The target is a DUF5680 domain-containing protein, or possibly one domain of it, with this sequence: MEKKTLLEFIANAHKHTYAAPKEVRKQHRCEVPILEGHKDYEFVEEDLSYHDSYAGSQWAPGREVVFFQGNPIWCMAYQGQHNAKYDDAFFQEQAFPFLKKALTNFDRSMPFRGPKEFSDGDFKYTFEMDGDYDYFKGQERILYKGESVFFQDVMGSLIK

The binder is a nanobody of 113 residues, which starts as: QVQLVESGGGLVQPGRSLRLSCAASGYIFGTLSFAWYRQAPGKQRELVASINILGGTKYADSVKGRFTISRDNGKNTVYLQMNSLKPEDTAVYYCNVKPGAYWGQGTQVTVSS

Backbone model:
Amino acid sequence: MEKKTLLEFIANAHKHTYAAPKEVRKQHRCEVPILEGHKDYEFVEEDLSYHDSYAGSQWAPGREVVFFQGNPIWCMAYQGQHNAKYDDAFFQEQAFPFLKKALTNFDRSMPFRGPKEFSDGDFKYTFEMDGDYDYFKGQERILYKGESVFFQDVMGSLIK
Amino acid sequence: QVQLVESGGGLVQPGRSLRLSCAASGYIFGTLSFAWYRQAPGKQRELVASINILGGTKYADSVKGRFTISRDNGKNTVYLQMNSLKPEDTAVYYCNVKPGAYWGQGTQVTVSS
């Protein structure tokens, strides 16, 4: 699988799932998750398919996998946390809308989360990454007035 | 490309059974969830049943206990066994890979006395 083709597919999958508007994201929600208590999302384009599964909300570990012709070829695991000082209304009304804006400004050469930096008003988004699409780890973070309100660790790899 | 072809529809009397099949082409069958939807004249398309990659299922309340969705990964086929059919089940039935927005052409089921 060419790197460019894989990265373009990953970006498209994200645009239809966690980075999508709510109405689009619902169209990709699985009615029956693989594991009890999980939320699962799928996306398909030709011979490539994508499956994302996570549980929780404030602390929501999960994993996404890309398949080519039925075989798993790439995955990214993630886990993140909300700052407990901030309530659900803050996240739903302010932090998550900001996150969606940041995620739509992603770098096409590393479409795994958002851009290296993005700011809007009192909010700042960062994504630091070590490695490349074939083996990497990274962390995204949202700051509000300089205070961290959300972070998520990621790790990803080709599957051989 | 993914192609979905439904078959098994027809005209039946109330109380009878039908088995719908959805044949899928391509390599991705085993990695995707499938669903059956139906659309009656003048109504919106509604979910009937869904099945995940491990065989977990979900049903609309109106068909629970009467319909069974299943899959055979060896044959790349999804089935809908429809028992105790009622006139209200009359509709075009569509097989769907929801995440990819792939739909079959539909198969007509008519339940009439």
């Amino acid at each position: 699988m060419e790197k460019k083709t894989l990265l373009e597919f990953i970006a498209n999958a994200h645009k239809h799932t966690y980075a999508a508007p709510k109405e689009v994201r619902k169209q990709h929600r699985c009615e029956v998750p693989i594991l009890e208590g999980h939320k699962d999302y799928e996306f398909v384009e030709e011979d490539l398919s994508y499956h994302d599964s996570y549980a929780g909300s404030q602390w929501a570990p999960g994993r996404e996998v890309v398949f080519f012709q039925g075989n798993p070829i790439w995955c990214m695991a993630y886990q993140g946390q909300h700052n407990a000082k901030y309530d659900d209304a803050f996240f739903q009304e302010q932090a998550f809308p900001f996150l969606k804006k940041a995620l739509t400004n992603f770098d096409r050469s590393m479409p795994f989360r958002g851009p290296k930096e993005f700011s809007d008003g009192d909010f700042k988004y960062t994504f630091e990454m070590d490695g490349d699409y074939d083996y990497f780890k990274g962390q995204e973070r949202i700051l509000y007035k300089g205070e961290s309100v959300f972070f998520q660790d990621v790790m990803g790899s080709l599957i051989k | 490309q993914v192609q979905l072809v439904e078959s098994g529809g027809g005209l039946v009397q109330p109380g009878r059974s039908l088995r719908l099949s959805c044949a899928a082409s391509g390599y991705i069958f085993g990695t995707l969830s499938f669903a059956w939807y139906r659309q009656a004249p003048g109504k919106q398309r509604e979910l009937v049943a869904s099945i995940n990659i491990l065989g977990g299922t979900k049903y609309a309340d109106s068909v629970k206990g009467r319909f069974t969705i299943s899959r055979d990964n060896g044959k790349n086929t999804v089935y809908l066994q429809m028992n105790s059919l009622k006139p209200e089940d009359t509709a075009v039935y569509y097989c769907n890979v929801k995440p990819g927005a792939y739909w079959g052409q539909g198969t007509q089921v008519t339940v009439s006395s």

The site on the target takes in helical Q27 and H28, a loop from R29 to I34, strand residues E42, F43, V44, L48, S49 and F67, and loop residues E46, D47, Q69 and G70. Both chains are numbered sequentially, with no antibody numbering scheme.

All structures and effects on binding described here are computed predictions, not measurements. Each trial makes one or more substitutions in the current lead, the best design up to that point, and is compared with it.

Judge the Y102F variant: does predicted binding to the target drop? No, it holds steady. Binder Y102, in CDR3, rests against target V44, and phenylalanine does the same. The ring seems sufficient for this hydrophobic contact, with the hydroxyl adding little. The starting design remains the current lead.

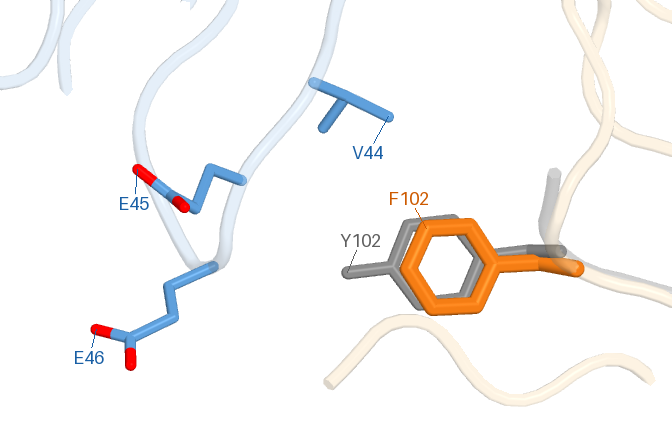
Y102F is shown near target V44, E45 and E46, with the old side chain in gray, the new one in orange and target residues in blue. In every panel, a dashed line is a polar contact in that particular model; the text counts only contacts that most of the models share.

Following T31Q, how does the binder compare with the current lead? It is predicted to bind worse. In CDR1, binder T31 hydrogen-bonds to target S49 and nestles against F67 and G70. Glutamine can also form hydrogen bonds, but the variant cannot be placed reliably on the target. Its longer side chain may fit poorly where compact threonine supplies both a hydroxyl and a methyl group.

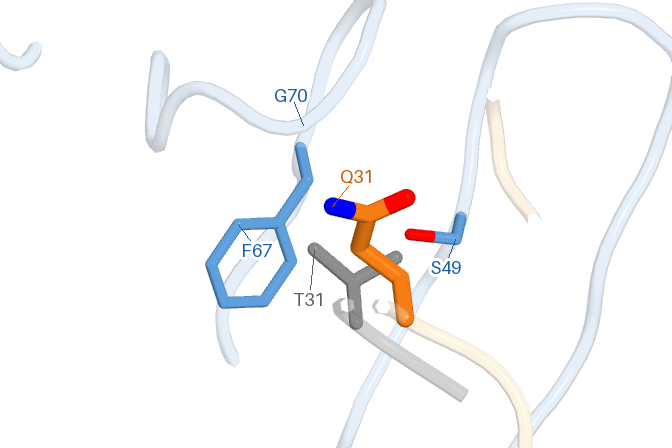
T31Q is shown with target S49, F67 and G70.

True or false: N52M would boost the binder's predicted affinity. False; it falls sharply. Binder N52, in CDR2, hydrogen-bonds to the backbone of target V32 and P33 while lying against V32 and I34. Methionine has no amide to make those bonds, which probably accounts for the loss, although the variant yields no dependable binding geometry to inspect.

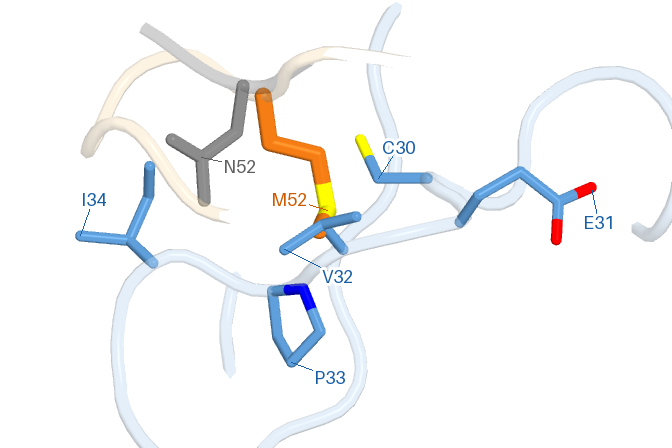
N52M is overlaid on the earlier design's pose, beside target C30 through I34.

Say we put L54F+T57E into the binder. Gain, loss, or no real change in modelled binding? A large loss. Within CDR2, L54 makes a hydrophobic contact with target I34, whereas T57 only grazes target V32. The variant's position on the target is uncertain. A bulkier ring or a new negative charge near an acidic site could be responsible, and this trial cannot separate them.

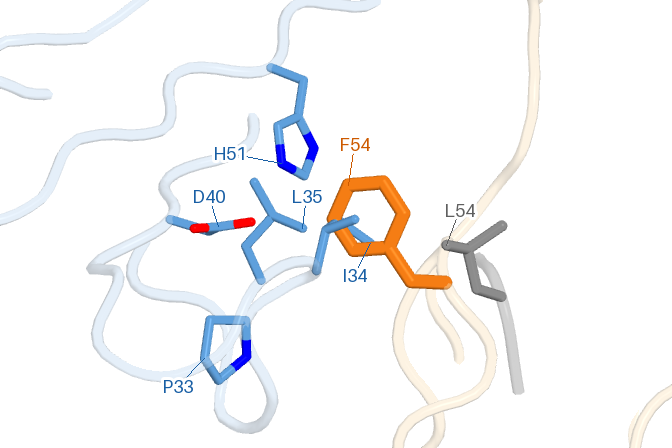
L54F is overlaid on the earlier design's pose, near target P33, I34, L35, D40 and H51.

Judge K98Y+G100V: does computed binding drop? Yes, steeply. In CDR3, K98 forms a salt bridge with target E31, and G100 has no lasting target contact. Tyrosine removes the positive charge, while valine restricts a flexible stretch of backbone. Either could do harm, and no clear bound arrangement emerges to help decide.

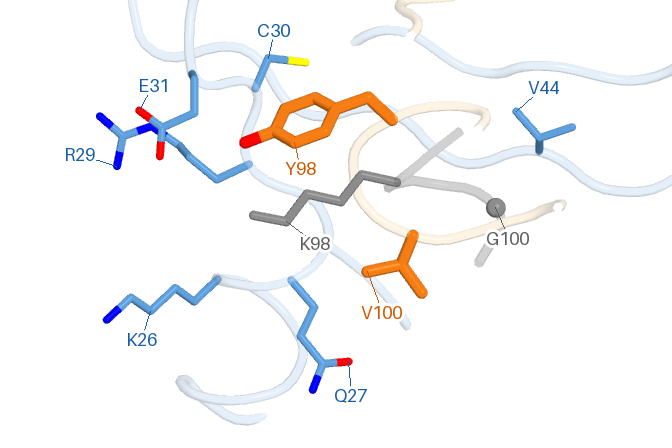
K98Y+G100V is shown with target K26, Q27, R29, C30, E31 and V44.

After T31L+N52D, how does the binder stand against the current lead? It is expected to bind far worse, and its placement is unresolved. Leucine lacks the hydroxyl that binder T31 offers target S49. Aspartate has the shape of binder N52 but cannot donate side-chain hydrogen bonds to the target backbone at V32 and P33, and it brings negative charge near E31. Both are plausible causes.

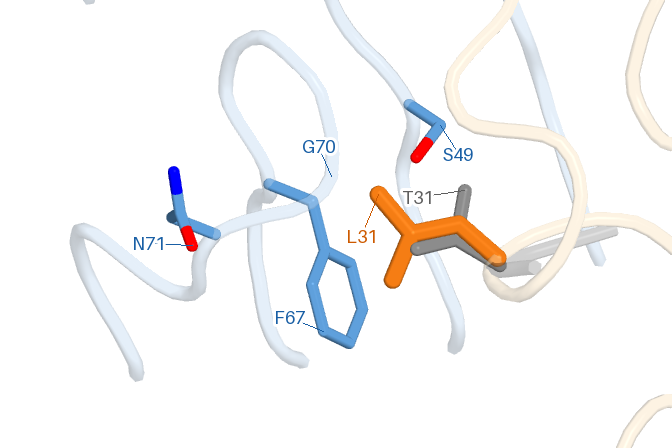
T31L is overlaid on the earlier design's pose, with target S49, F67, G70 and N71.

True or false: P99G would raise predicted affinity. True, and by a wide margin. Binder P99, in CDR3, leans on target E42. Glycine instead uses its backbone to hydrogen-bond to target H28 and to the backbone of V44, and the backbone of binder K98 gains a bond to H28 too. Proline has no backbone NH and limits loop shape, so glycine likely frees CDR3 to pair with the target strand. The P99G variant becomes the current lead.

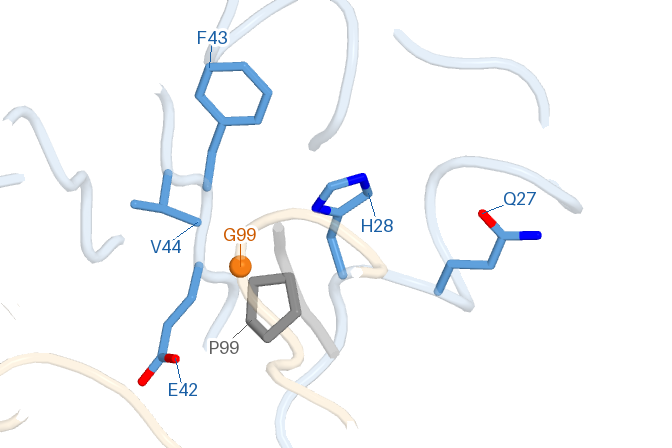
P99G is shown with target Q27, H28, E42, F43 and V44.

Suppose the binder receives I53M. Gain, loss, or no real change in predicted binding? Gain. Binder I53, in CDR2, contacts target I34. Methionine keeps that contact and also reaches target H51, plausibly because its unbranched chain extends farther. Elsewhere, binder framework residue Y37 picks up a hydrogen bond to target E31, so part of the benefit may be indirect. I53M is carried forward.

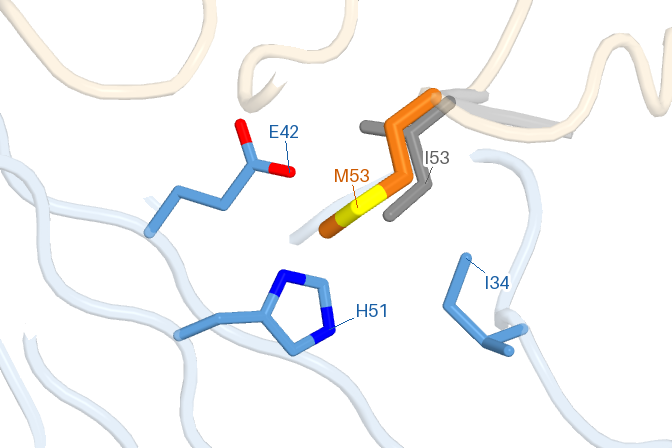
I53M is shown with target I34, E42 and H51.

Judge the T31I+G99N variant: does modelled binding drop? Yes, greatly. Binder I31 still meets target F67 and G70 but loses the hydrogen bond to S49. Binder N99 bonds to target H28 and the V44 backbone and touches F43 and V44, yet glycine's backbone-to-backbone pairing is gone. Binder V2, I28 and Y37 also lose their respective contacts with target V44, D47 and E31. This suggests a wider shift that cannot be assigned to either substitution alone.

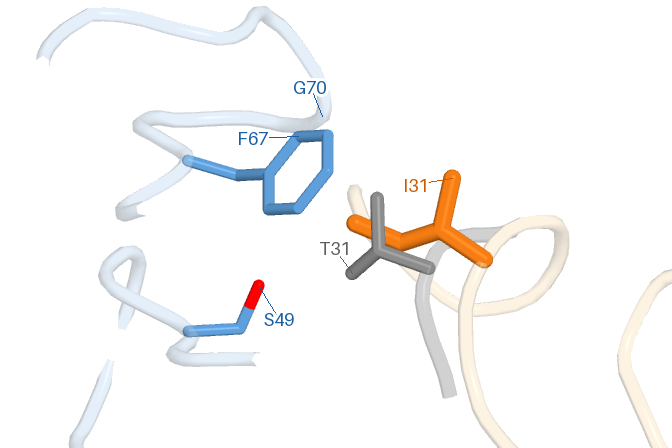
T31I is shown with target S49, F67 and G70.

Following G100S, how does the binder compare with the current lead? It is predicted to bind worse. Glycine and serine alike only brush target H28 and V44, so local contacts do not explain the result. Farther away, binder K58 loses its salt bridge with target E31, perhaps because a change in CDR3 shape alters how the nanobody sits.

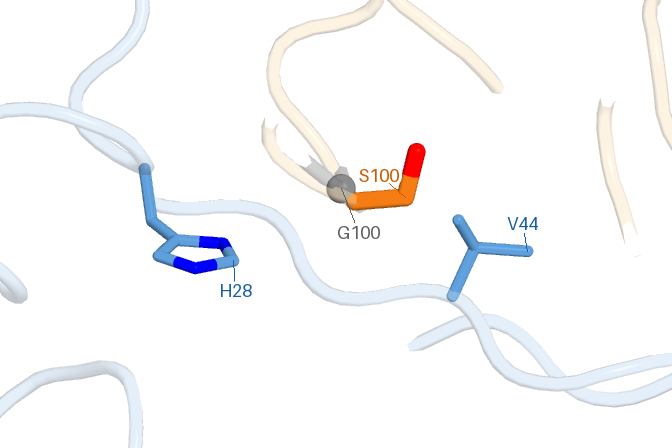
G100S is shown with target H28 and V44.

True or false: G56N+K98N would boost computed affinity. False; it goes far down. Binder position 56 stays at the fringe of the target loop around V32. Binder K98 has a salt bridge with target E31 and a backbone hydrogen bond to H28, whereas N98 makes only glancing contacts. Binder Y37 also loses its bond to E31. Weaker engagement of that glutamate is a likely cause, though neither substitution is tested alone.

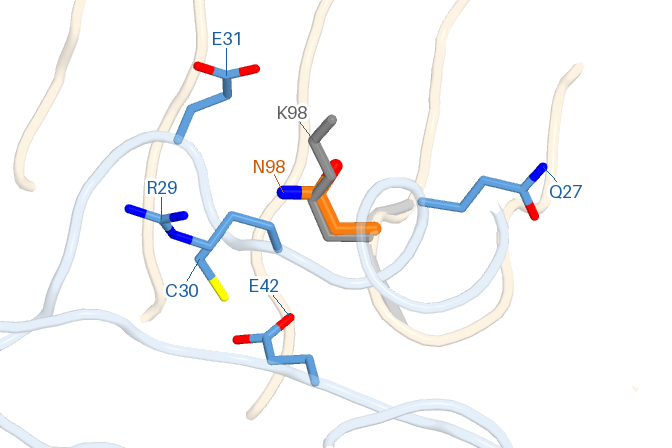
K98N is shown with target Q27, R29, C30, E31 and E42.

Say we introduce G26Y+I28T. Gain, loss, or no real change in expected binding? Gain. In CDR1, G26 has no stable contact, but Y26 settles against target V44 as binder V2 lets go of it. Binder I28 touches target V44 and D47, while the smaller, more polar T28 meets D47, L48 and Q69. Binder Y27 adds a contact with D47 as well. The pair appears to seat CDR1 better, and both substitutions join the current lead.

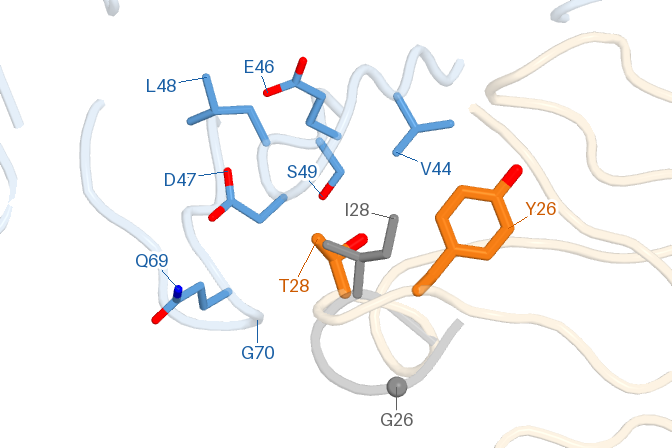
G26Y+I28T is shown with target residues including V44, D47, L48 and Q69.

Judge G56Q+G99S: does predicted binding drop? Yes, it drops. Binder Q56 merely skims target V32, P33 and I34. Binder S99 retains glycine's backbone bonds to target H28 and V44 and adds packing against E42, F43 and V44. Meanwhile, binder T28 trades its contacts with target D47 and L48 for a hydrogen bond to S49. These mixed changes give no clear explanation, and they show that added contacts need not improve a design.

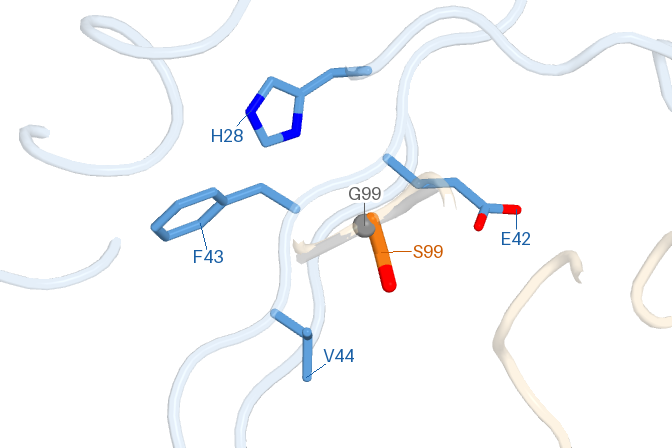
G99S is shown with target H28, E42, F43 and V44.

With G56S, how does the binder compare with the current lead? It is modelled to bind comparably. Either residue at this CDR2 position makes only faint contact with target V32, so a small polar side chain seems to fit without contributing much. The current lead keeps G56.

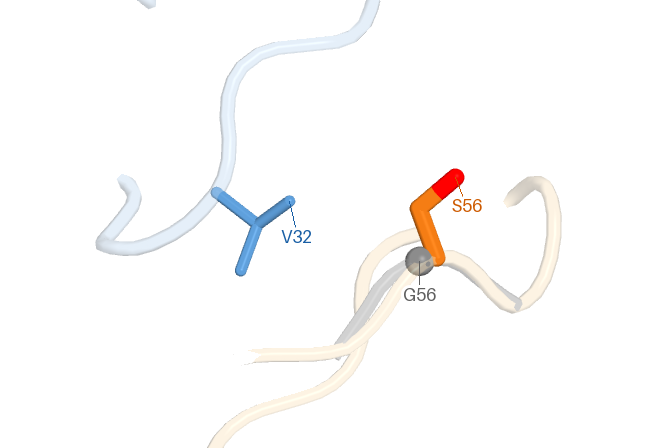
G56S is shown with target V32.

True or false: S33R+K58A would increase predicted affinity. False; it falls a long way, and no trustworthy complex emerges. Binder S33, in CDR1, hydrogen-bonds to target E42 through both backbone and side chain. Binder K58, in CDR2, lies against target E31 and forms a salt bridge with it. Partners of both glutamates change at once, so this result alone cannot divide the blame.

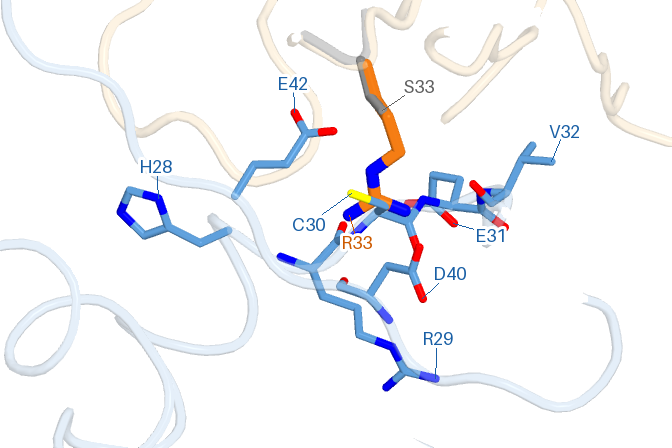
S33R from the double variant is overlaid on the earlier design's pose, near target H28 through V32, D40 and E42.

Say we make S33R alone. Gain, loss, or no real change in computed binding? A large loss, again without a reliable placement. S33R is thus damaging even with binder K58 intact. Arginine might look like a natural partner for target E42, but it is probably too large for a spot where serine hydrogen-bonds at close range.

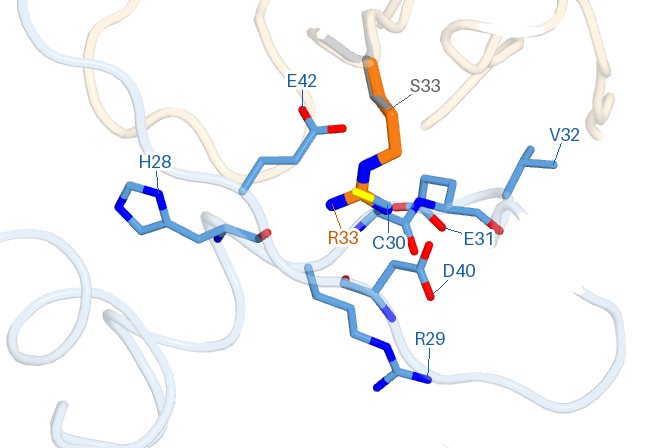
S33R alone is overlaid on the earlier design's pose, near target H28 through V32, D40 and E42.

Judge the L32K+G56F variant: does expected binding drop? Yes, severely, and how the variant would dock is unclear. Binder L32, in CDR1, sits against target V44, a hydrophobic partner poorly suited to charged lysine. Binder G56 hardly meets target V32, but phenylalanine is much larger than the serine tolerated there. Either substitution, or both, may be at fault.

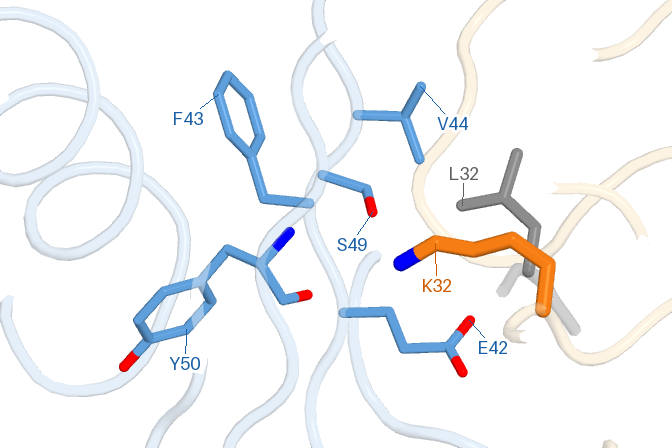
L32K is shown with target E42, F43, V44, S49 and Y50.

Following G99Y, how does the binder compare with the current lead? It is predicted to bind far worse. Binder G99 brings its backbone close enough to hydrogen-bond to target H28 and V44. A large aromatic side chain probably obstructs that approach, although the variant's structure is too uncertain to confirm a clash.

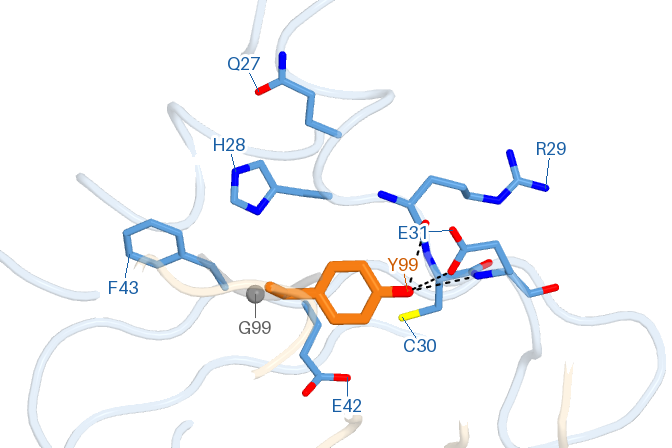
G99Y is shown with target Q27 through E31, E42 and F43.

The best design overall carries G26Y+I28T+I53M+P99G. It is predicted to bind far better than the starting nanobody, and its interface is modelled with confidence. Its sequence is: QVQLVESGGGLVQPGRSLRLSCAASYYTFGTLSFAWYRQAPGKQRELVASINMLGGTKYADSVKGRFTISRDNGKNTVYLQMNSLKPEDTAVYYCNVKGGAYWGQGTQVTVSS

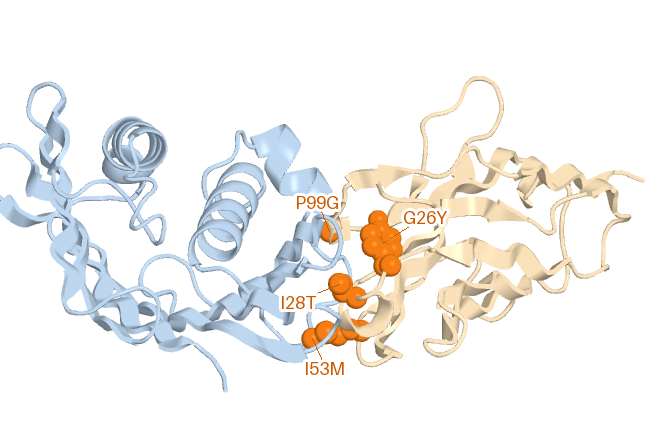
The whole final complex is shown with the target in pale blue, the binder in pale orange and the side chains that differ from the start as orange spheres.

Against this target, the predictions favor a CDR3 whose backbone can bond to target H28 and V44. Glycine is the best residue tried at binder position 99, far ahead of proline or tyrosine, and it is preferred to serine at 100. The target's glutamates are best served by specific partners: binder K58 and K98 supply positive charge to E31, with Y37 adding a hydrogen bond, while small, polar S33 holds E42.

The favored designs also keep threonine at binder position 31 for target S49, F67 and G70, and asparagine at 52 for the backbone of target V32 and P33. Around these polar anchors, binder L32 and Y26 cover target V44, and hydrophobic M53 and L54 cover target I34. Binder Y27 and T28 meet the region around target D47 and Q69, with Y26 and T28 supported only as a pair.

Modest substitutions such as Y102F and G56S make little predicted difference. The predictions argue against bulky side chains at binder positions 33 and 99 and against replacing the short hydrogen-bonding residues at 31 and 52. Less certainly, since the evidence comes from paired substitutions, they also disfavor putting a charge at 32 or removing the lysines that face target E31.